# Editing a minibinder against a sand fly Niemann-Pick type C2 protein

The target is a putative Niemann-Pick type C2 protein from sand flies (Phlebotominae).

Target sequence: MKMFLKVAQFILVFSISLNLSAAELVRFQECEEKSELACQIHAVRINPCPESSSDLPCKIKRGRSASIEFDYSTDFRATELDSRVYWNNEGVDLPLIGVDTNGCNIVSCPIEAHVNNTYTWTLNVSKKFPIRTFDIKMKVKNEDENFCCFLTKIRLTK

The binder is a 64-residue minibinder that meets it with two helices.

Starting design: QSPTEQIKDQLEEMKEALPFLKAQMEEEAAGASKAERAQLEKDYNDIKGEYEDKMKEYKAMLAQ

Modelled complex:
Amino acid sequence: MKMFLKVAQFILVFSISLNLSAAELVRFQECEEKSELACQIHAVRINPCPESSSDLPCKIKRGRSASIEFDYSTDFRATELDSRVYWNNEGVDLPLIGVDTNGCNIVSCPIEAHVNNTYTWTLNVSKKFPIRTFDIKMKVKNEDENFCCFLTKIRLTK
Amino acid sequence: QSPTEQIKDQLEEMKEALPFLKAQMEEEAAGASKAERAQLEKDYNDIKGEYEDKMKEYKAMLAQ
Repeated sequence: MKMFLKVAQFILVFSISLNLSAAELVRFQECEEKSELACQIHAVRINPCPESSSDLPCKIKRGRSASIEFDYSTDFRATELDSRVYWNNEGVDLPLIGVDTNGCNIVSCPIEAHVNNTYTWTLNVSKKFPIRTFDIKMKVKNEDENFCCFLTKIRLTK
Repeated sequence: QSPTEQIKDQLEEMKEALPFLKAQMEEEAAGASKAERAQLEKDYNDIKGEYEDKMKEYKAMLAQ
């Protein structure tokens, strides 16, 4: 009895640690702009996001980082990927500074049409940003101006 | 909301954000190589230029 209890206790602690490091599914919405050949966003995940089960925006402390990833498939091929991230509020897109805009440094190019892929990116936030909720717009564009694009909310905190 | 008022609100958001974006550029640049710093400064100046261009368009709309 005591030996089985100790083994179960180790397994539980290990499982909890693995789960706490996992990216959490979040709500997202399509961008208003559309490309000629479409991209389907299947899921968006953010780590850390303890708020994911409550439908609230993920809280990201200023001066910290979060991983943002998304699952997608495209109706287009891409040999080049231009990756842009924006702070969006009330229709104003303000480019995030310090983002590597070459998406082929993040995924293996070329990407092929009708193939499921995952794109993962790190959001770094200055301690000087305002404490408020922002839409983050993610846009990844190929050489022919076809793109994947979505918005998700985050809450910046102290 | 009219198109003119929509652009005015957008310009106010950009103006409020520029100091934060500049601070972020400076923080990223502090640990960066010379080439990386030059690119970060260019990225900020491009955003500032977009704001200035949009402001010129807004003023032109008001003059009509």

The site comprises two stretches of strand and loop, Trp87 to Gly98 and Asn124 to Arg132, which mix nonpolar, polar and charged side chains. In what follows, residues numbered up to 64 are the binder's, and higher numbers are the target's. All structures and binding effects here are computed predictions, not experimental measurements.

## Helix 1 along the target's Glu90 to Ile97 stretch

What happens on changing leucine 21 to aspartate, in helix 1?

Result: The edit is predicted to destabilize the complex. Leu21 only grazes the target's Leu94, Pro95, Ile97 and Phe129, yet with Asp21 the binder cannot be placed reliably. A charge is probably costly in such nonpolar surroundings. The starting design remains the running best.

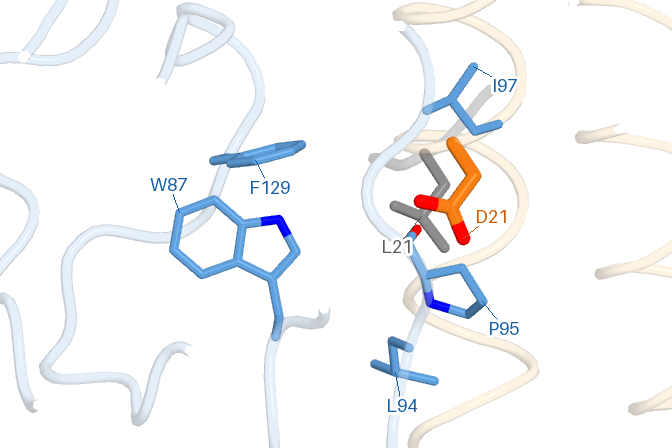
Leucine 21 (gray) to aspartate (orange), with the target's Trp87, Leu94, Pro95, Ile97 and Phe129 in blue. Each close-up shows one of several predicted models, with close polar atoms joined by dashes; only those that persist from model to model count as bonds in the text.

How does glutamine 10 to lysine, earlier in the helix, fare?

Result: This candidate is predicted to destabilize the complex. Gln10 rests against the target's Val92, whereas the lysine version has no dependable binding position. A neutral amide may suit this spot better than a long, charged side chain.

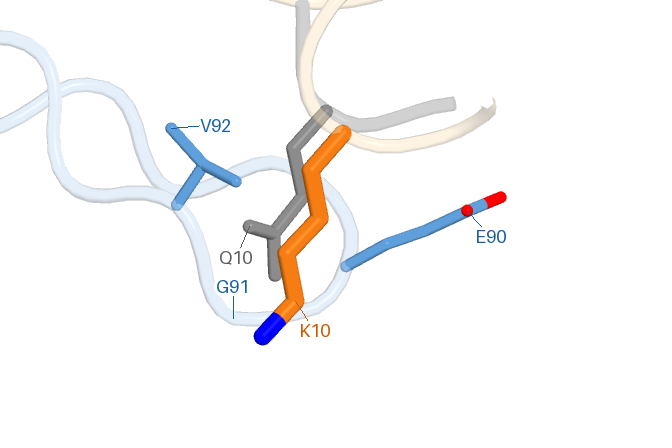
Glutamine 10 to lysine, beside the target's Glu90, Gly91 and Val92.

And what of glutamine 10 to phenylalanine?

Result: Destabilization is again predicted. A ring might in principle cover Val92 as glutamine does, but the binder's placement becomes uncertain, leaving no contacts to explain why. Gln10 stays.

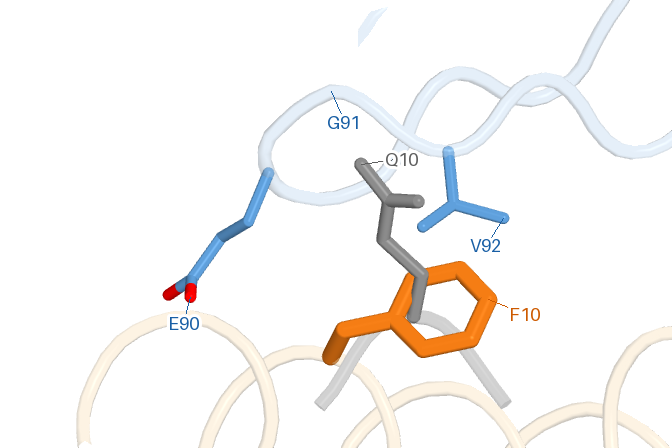
Glutamine 10 to phenylalanine, beside the target's Glu90, Gly91 and Val92.

## The target's Asp93 to Gly98 stretch

What follows from changing glutamate 50 to methionine, in helix 2?

Result: Methionine is predicted to stabilize the complex, and it joins the running best. Glu50 has no lasting target contact, while Met50 brushes Asp93 and Leu94. Removing a negative charge near Asp93 and offering Leu94 a nonpolar neighbour may both help. Elsewhere, Gln24 gains a hydrogen bond to the Ser126 backbone, although Asp9 now lies near the similarly charged Glu90.

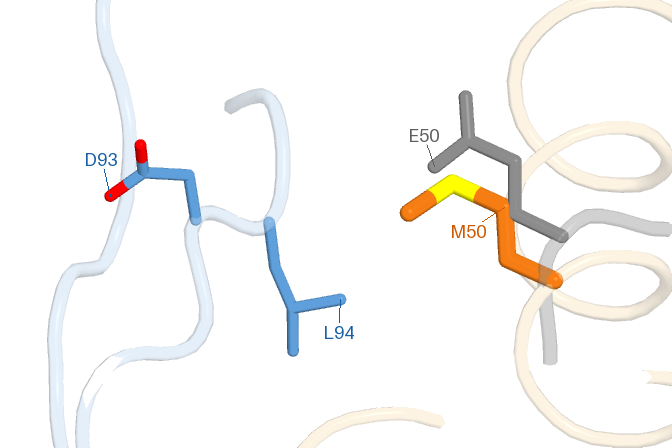
Glutamate 50 to methionine, with the target's Asp93 and Leu94.

Does changing glutamate 28 to aspartate, late in helix 1, matter?

Result: The shorter side chain is predicted to destabilize the complex. Glu28 lies against the target's Gly98, but Asp28 only skims Ile97 and Gly98. Since the charge is unchanged, lost reach is the likely cause, and a new contact between Phe20 and Lys128 does not make up for it.

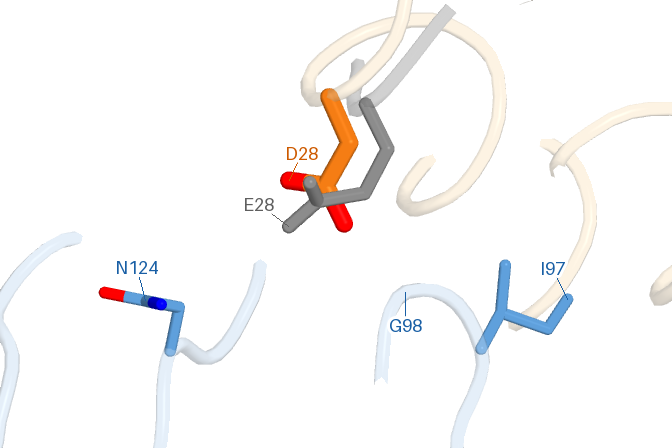
Glutamate 28 to aspartate, near the target's Ile97, Gly98 and Asn124.

What does tyrosine 44 to tryptophan do in helix 2?

Result: It is predicted to stabilize the complex, so Trp44 is carried forward with Met50. Its own contacts do not explain this, because Tyr44 sits against the target's Ile97 and Trp44 hardly meets it. The benefit may be indirect: Gln24 gains a hydrogen bond to the Ile97 backbone and contact with Ser126.

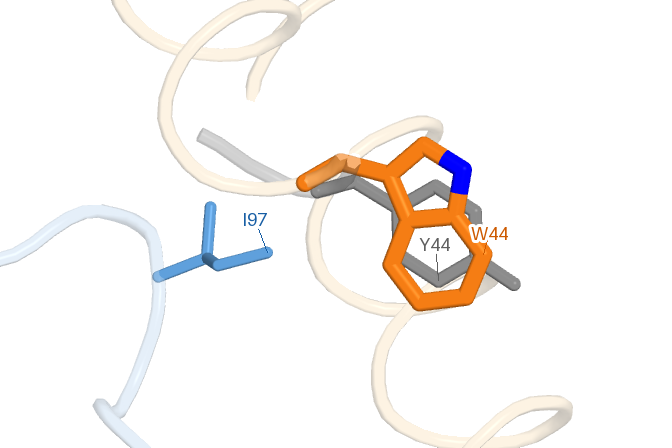
Tyrosine 44 to tryptophan, next to the target's Ile97.

## Around the target's Trp87

How does the complex respond to glutamate 16 to tyrosine, in helix 1?

Result: The edit is predicted to stabilize the complex greatly, and Tyr16 enters the running best. Glu16 scarcely reaches the target's Arg132, whereas Tyr16 lies against Trp87, Pro130 and Arg132. Aromatic rings pair well with other rings and with arginine's flat end, which plausibly explains the gain.

Nearby, Glu13 gains a hydrogen bond to Trp87 and contact with Val92, and Leu21 meets Leu96. Gln24 gives up the contacts that arrived with Trp44.

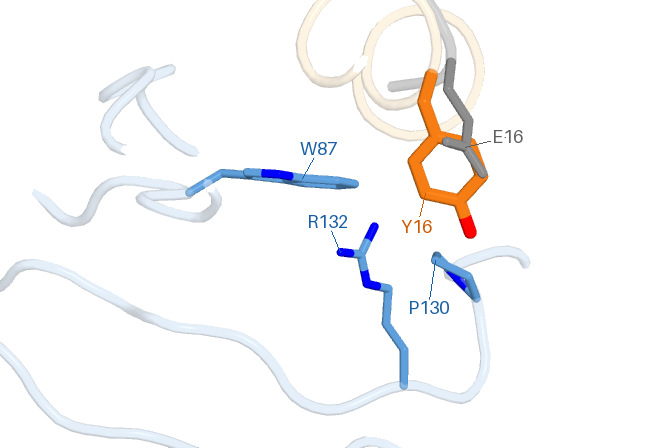
Glutamate 16 to tyrosine, with the target's Trp87, Pro130 and Arg132.

One residue along, what comes of alanine 17 to glycine?

Result: Strong destabilization of the complex is predicted. The methyl group of Ala17 presses on the target's Trp87, while Gly17 only grazes Trp87 and Leu94. Gln10 also loses a hydrogen bond it now makes to the Glu90 backbone, and Phe20 leaves Lys128. Glycine probably opens a gap and may loosen the helix.

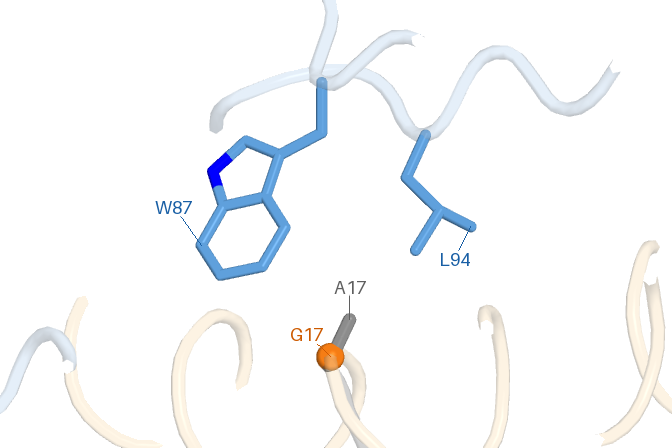
Alanine 17 to glycine, facing the target's Trp87 and Leu94.

What if the edit is instead alanine 17 to tryptophan?

Result: This too is predicted to destabilize the complex strongly. Trp17 reaches beyond Trp87 to the target's Leu94, Phe129 and Phe134, but the hydrogen bonds from Gln10 to Glu90 and from Glu13 to Trp87 disappear. The large ring seems to disturb its neighbours' fit, so touching more of the target need not help.

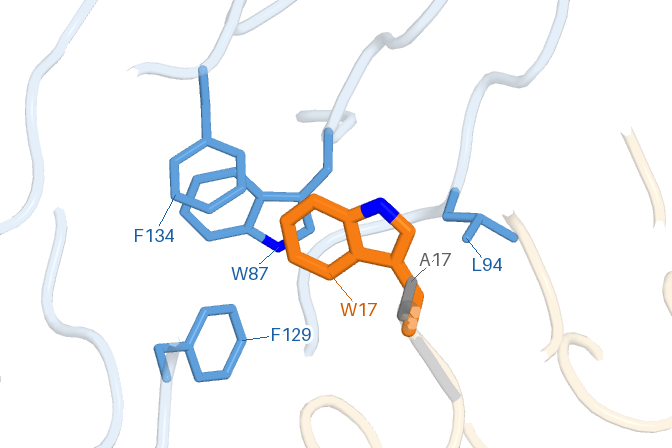
Alanine 17 to tryptophan, among the target's Trp87, Leu94, Phe129 and Phe134.

## The target's loops at Ile97 and Lys128

What is the effect of aspartate 43 to leucine, in helix 2?

Result: Leucine is predicted to destabilize the complex. It keeps aspartate's contact with the target's Ile97 and adds Pro95. On the other helix, however, Glu13 loses its packing with Trp87 and its hydrogen bond to Asn89, and Leu21 leaves Leu96. These losses may outweigh the gains around Ile97.

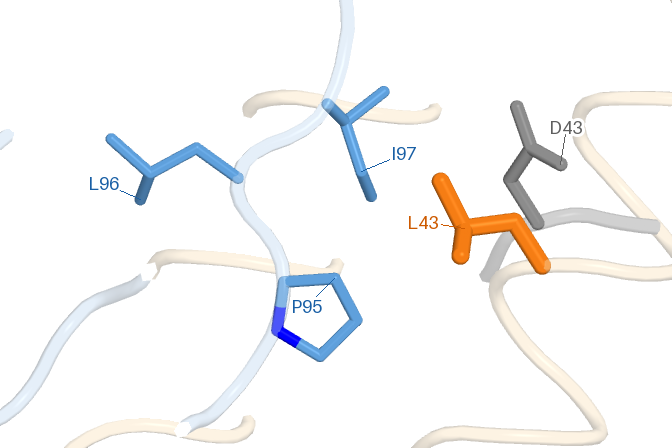
Aspartate 43 to leucine, by the target's Pro95, Leu96 and Ile97.

Where does phenylalanine 20 to lysine, in helix 1, lead?

Result: The prediction is a destabilized complex. Phe20 nestles among the target's Trp87, Lys128, Phe129 and Pro130. With lysine the binder sits differently, and Lys20 meets Val92 instead. The ring appears to help fix the binder's orientation.

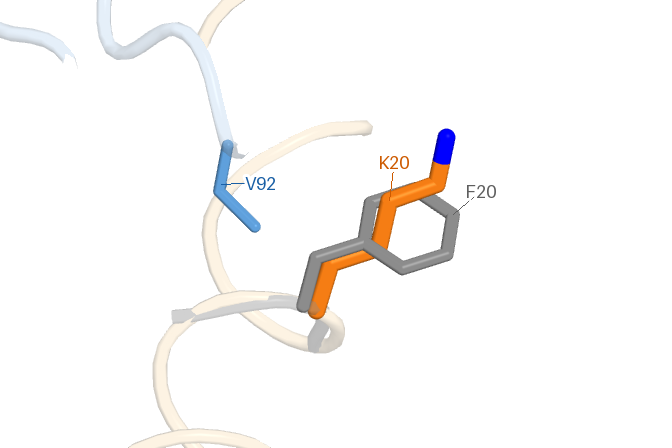
Phenylalanine 20 to lysine, with the old binder overlaid on the new pose and the target's Val92 drawn.

How does leucine 21 to glutamate compare with the running best?

Result: It is predicted to destabilize the complex. Leu21 by now lies against the target's Leu94 and Leu96, and Glu21 trades this for a hydrogen bond to the Ile97 backbone. Glu13 also loses hold of Trp87 and Val92. Together with the aspartate candidate, this suggests that a nonpolar side chain suits the position better than an acid.

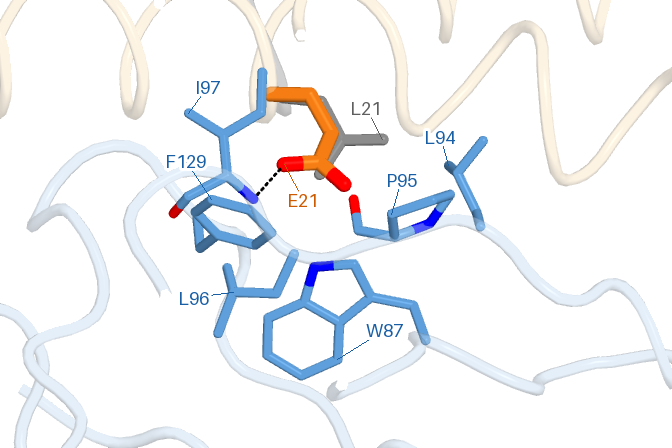
Leucine 21 to glutamate, with target residues including Leu94, Leu96 and Ile97.

What does reversing a charge, glutamate 28 to lysine, bring?

Result: Predicted stability is about the same, and Glu28 stays. Lys28 keeps the contact with the target's Gly98 and adds a hydrogen bond to the Asn124 backbone. Given the outcome with aspartate, length seems to matter more here than the sign of the charge.

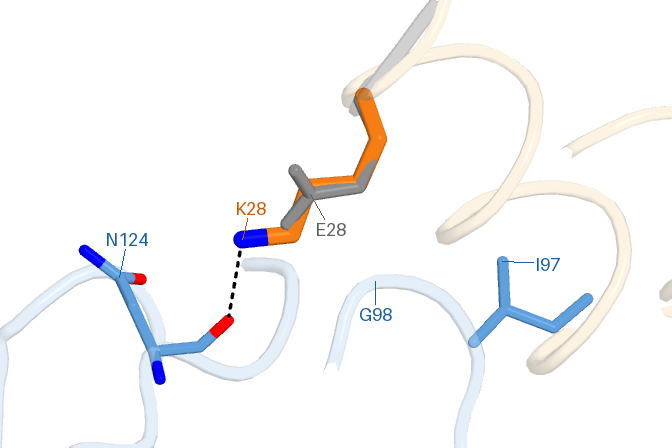
Glutamate 28 to lysine, near the target's Ile97, Gly98 and Asn124.

What about alanine 23 to glutamate, also in helix 1?

Result: The complex is predicted to be about as stable as before, so the edit is not kept. Glu23 touches the target's Lys128, as alanine does, and adds a salt bridge to it. That gain may be offset as Glu13 loses packing with Trp87 and its bond to Asn89, and Leu21 parts from Leu96.

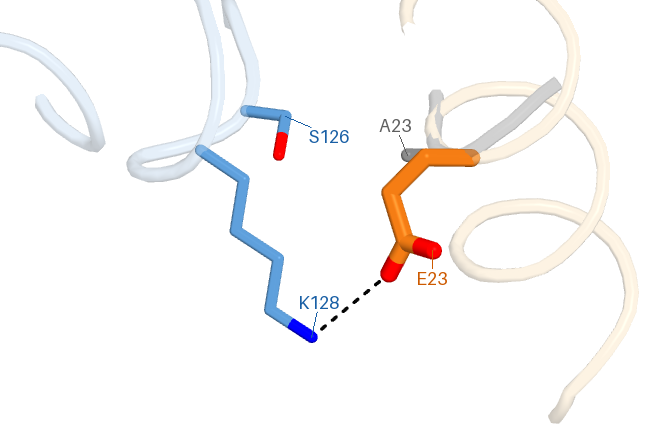
Alanine 23 to glutamate, beside the target's Ser126 and Lys128.

## Both helices over the target's Trp87, Leu94 and Pro95

What happens with alanine 17 to glutamate?

Result: The edit is predicted to destabilize the complex severely. Glu17 bonds to the target's Asn89 and touches Leu94, in place of alanine's contact with Trp87. Glu13 loses Trp87 as well, and Gln10 loses its bond to Glu90. With smaller, bulkier and charged replacements all faring badly, this looks like a tight space sized for a methyl group.

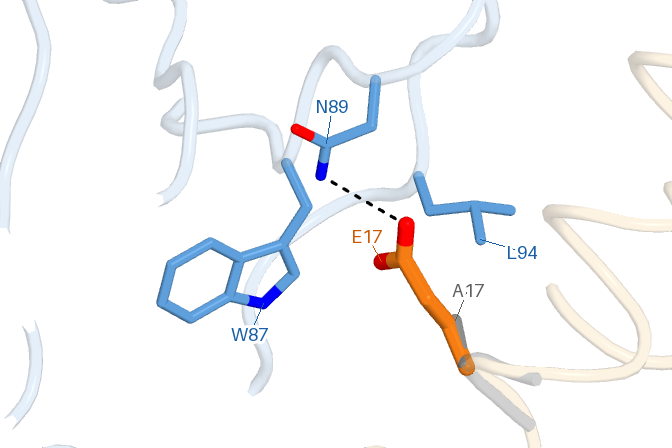
Alanine 17 to glutamate, with the target's Trp87, Asn89 and Leu94.

Does trimming isoleucine 47 to valine, in helix 2, make a difference?

Result: Little change in stability is predicted, and Ile47 remains. Valine keeps the contact with the target's Pro95 but not with Ile97, which Asp43 also leaves. Trp44 now rests against Ile97, perhaps compensating.

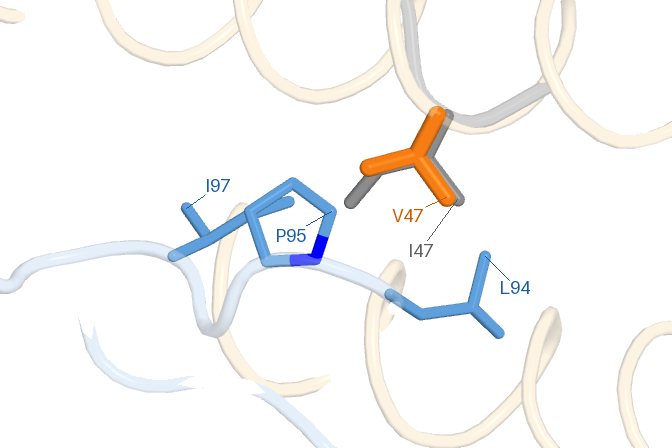
Isoleucine 47 to valine, by the target's Leu94, Pro95 and Ile97.

How does phenylalanine 20 to tyrosine turn out?

Result: The edit is predicted to be roughly neutral, so Phe20 stays. Both rings contact the target's Trp87, Lys128, Phe129 and Pro130, which suggests that the ring matters and the hydroxyl is tolerated. Glu13 loses its bond to Asn89 and Ala23 its contact with Lys128, at no clear net cost.

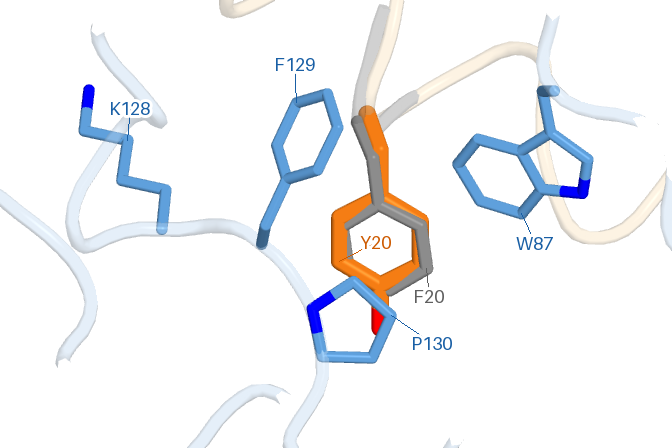
Phenylalanine 20 to tyrosine, among the target's Trp87, Lys128, Phe129 and Pro130.

What does methionine 50 to tryptophan do in helix 2?

Result: Tryptophan is predicted to destabilize the complex greatly. In the running best, Met50 lies against the target's Leu94 and Pro95, whereas Trp50 covers Val92, Asp93 and Leu94. Gln10 loses its bond to Glu90, Glu13 its packing with Trp87, and Leu21 its contact with Leu96. The rigid ring may unsettle helix 1 where flexible methionine fits.

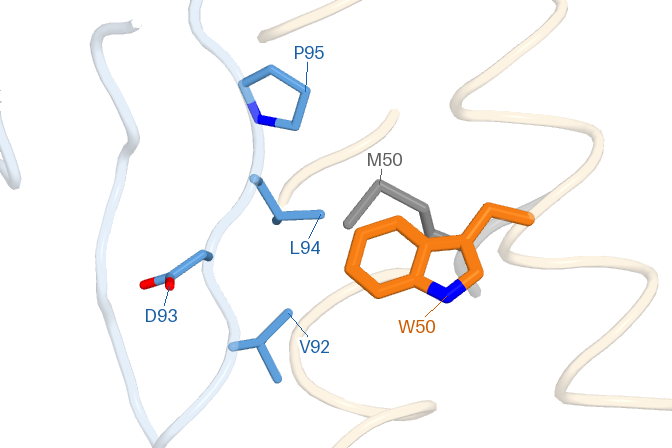
Methionine 50 to tryptophan, along the target's Val92, Asp93, Leu94 and Pro95.

## The whole interface

The best design overall carries glutamate 50 to methionine, tyrosine 44 to tryptophan and glutamate 16 to tyrosine. Together these edits are predicted to stabilize the complex greatly relative to the start, and the interface is modelled with confidence.

Final design: QSPTEQIKDQLEEMKYALPFLKAQMEEEAAGASKAERAQLEKDWNDIKGMYEDKMKEYKAMLAQ

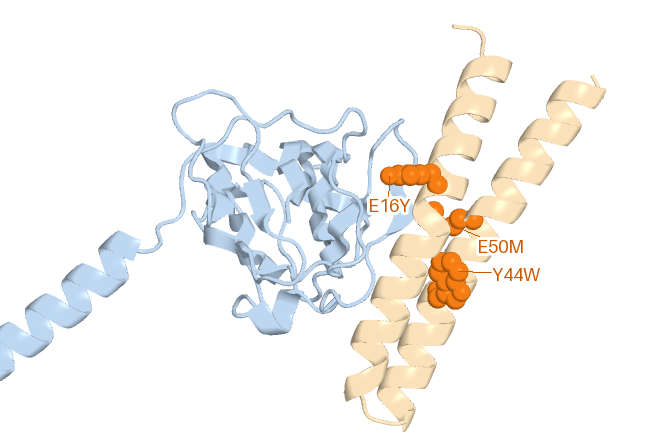
The final complex, with the target pale blue, the binder pale orange and the side chains that differ from the start as orange spheres.

The predictions favor a binder whose first helix meets the target's Trp87 and Pro130 with aromatic rings: tyrosine at 16 and phenylalanine or tyrosine at 20, with a small alanine at 17. Over the target's Leu94 to Leu96, they favor medium-sized nonpolar side chains, Leu21 and Met50. Tryptophan is preferred to tyrosine at 44, though the reason is unclear.

Around this core, Gln10, Glu13 and Gln24 supply modelled hydrogen bonds, although only Gln10 is tested by edits. Position 28 does best with a long side chain of either charge, 23 accepts alanine or glutamate, and 47 accepts isoleucine or valine.

The predictions argue against acids at 21, lysine at 20, lysine or phenylalanine at 10, aspartate at 28 and leucine at 43. They argue most strongly against replacing Ala17 or putting tryptophan at 50. A new contact is unlikely to pay if it disturbs the fit of helix 1 around the target's Trp87.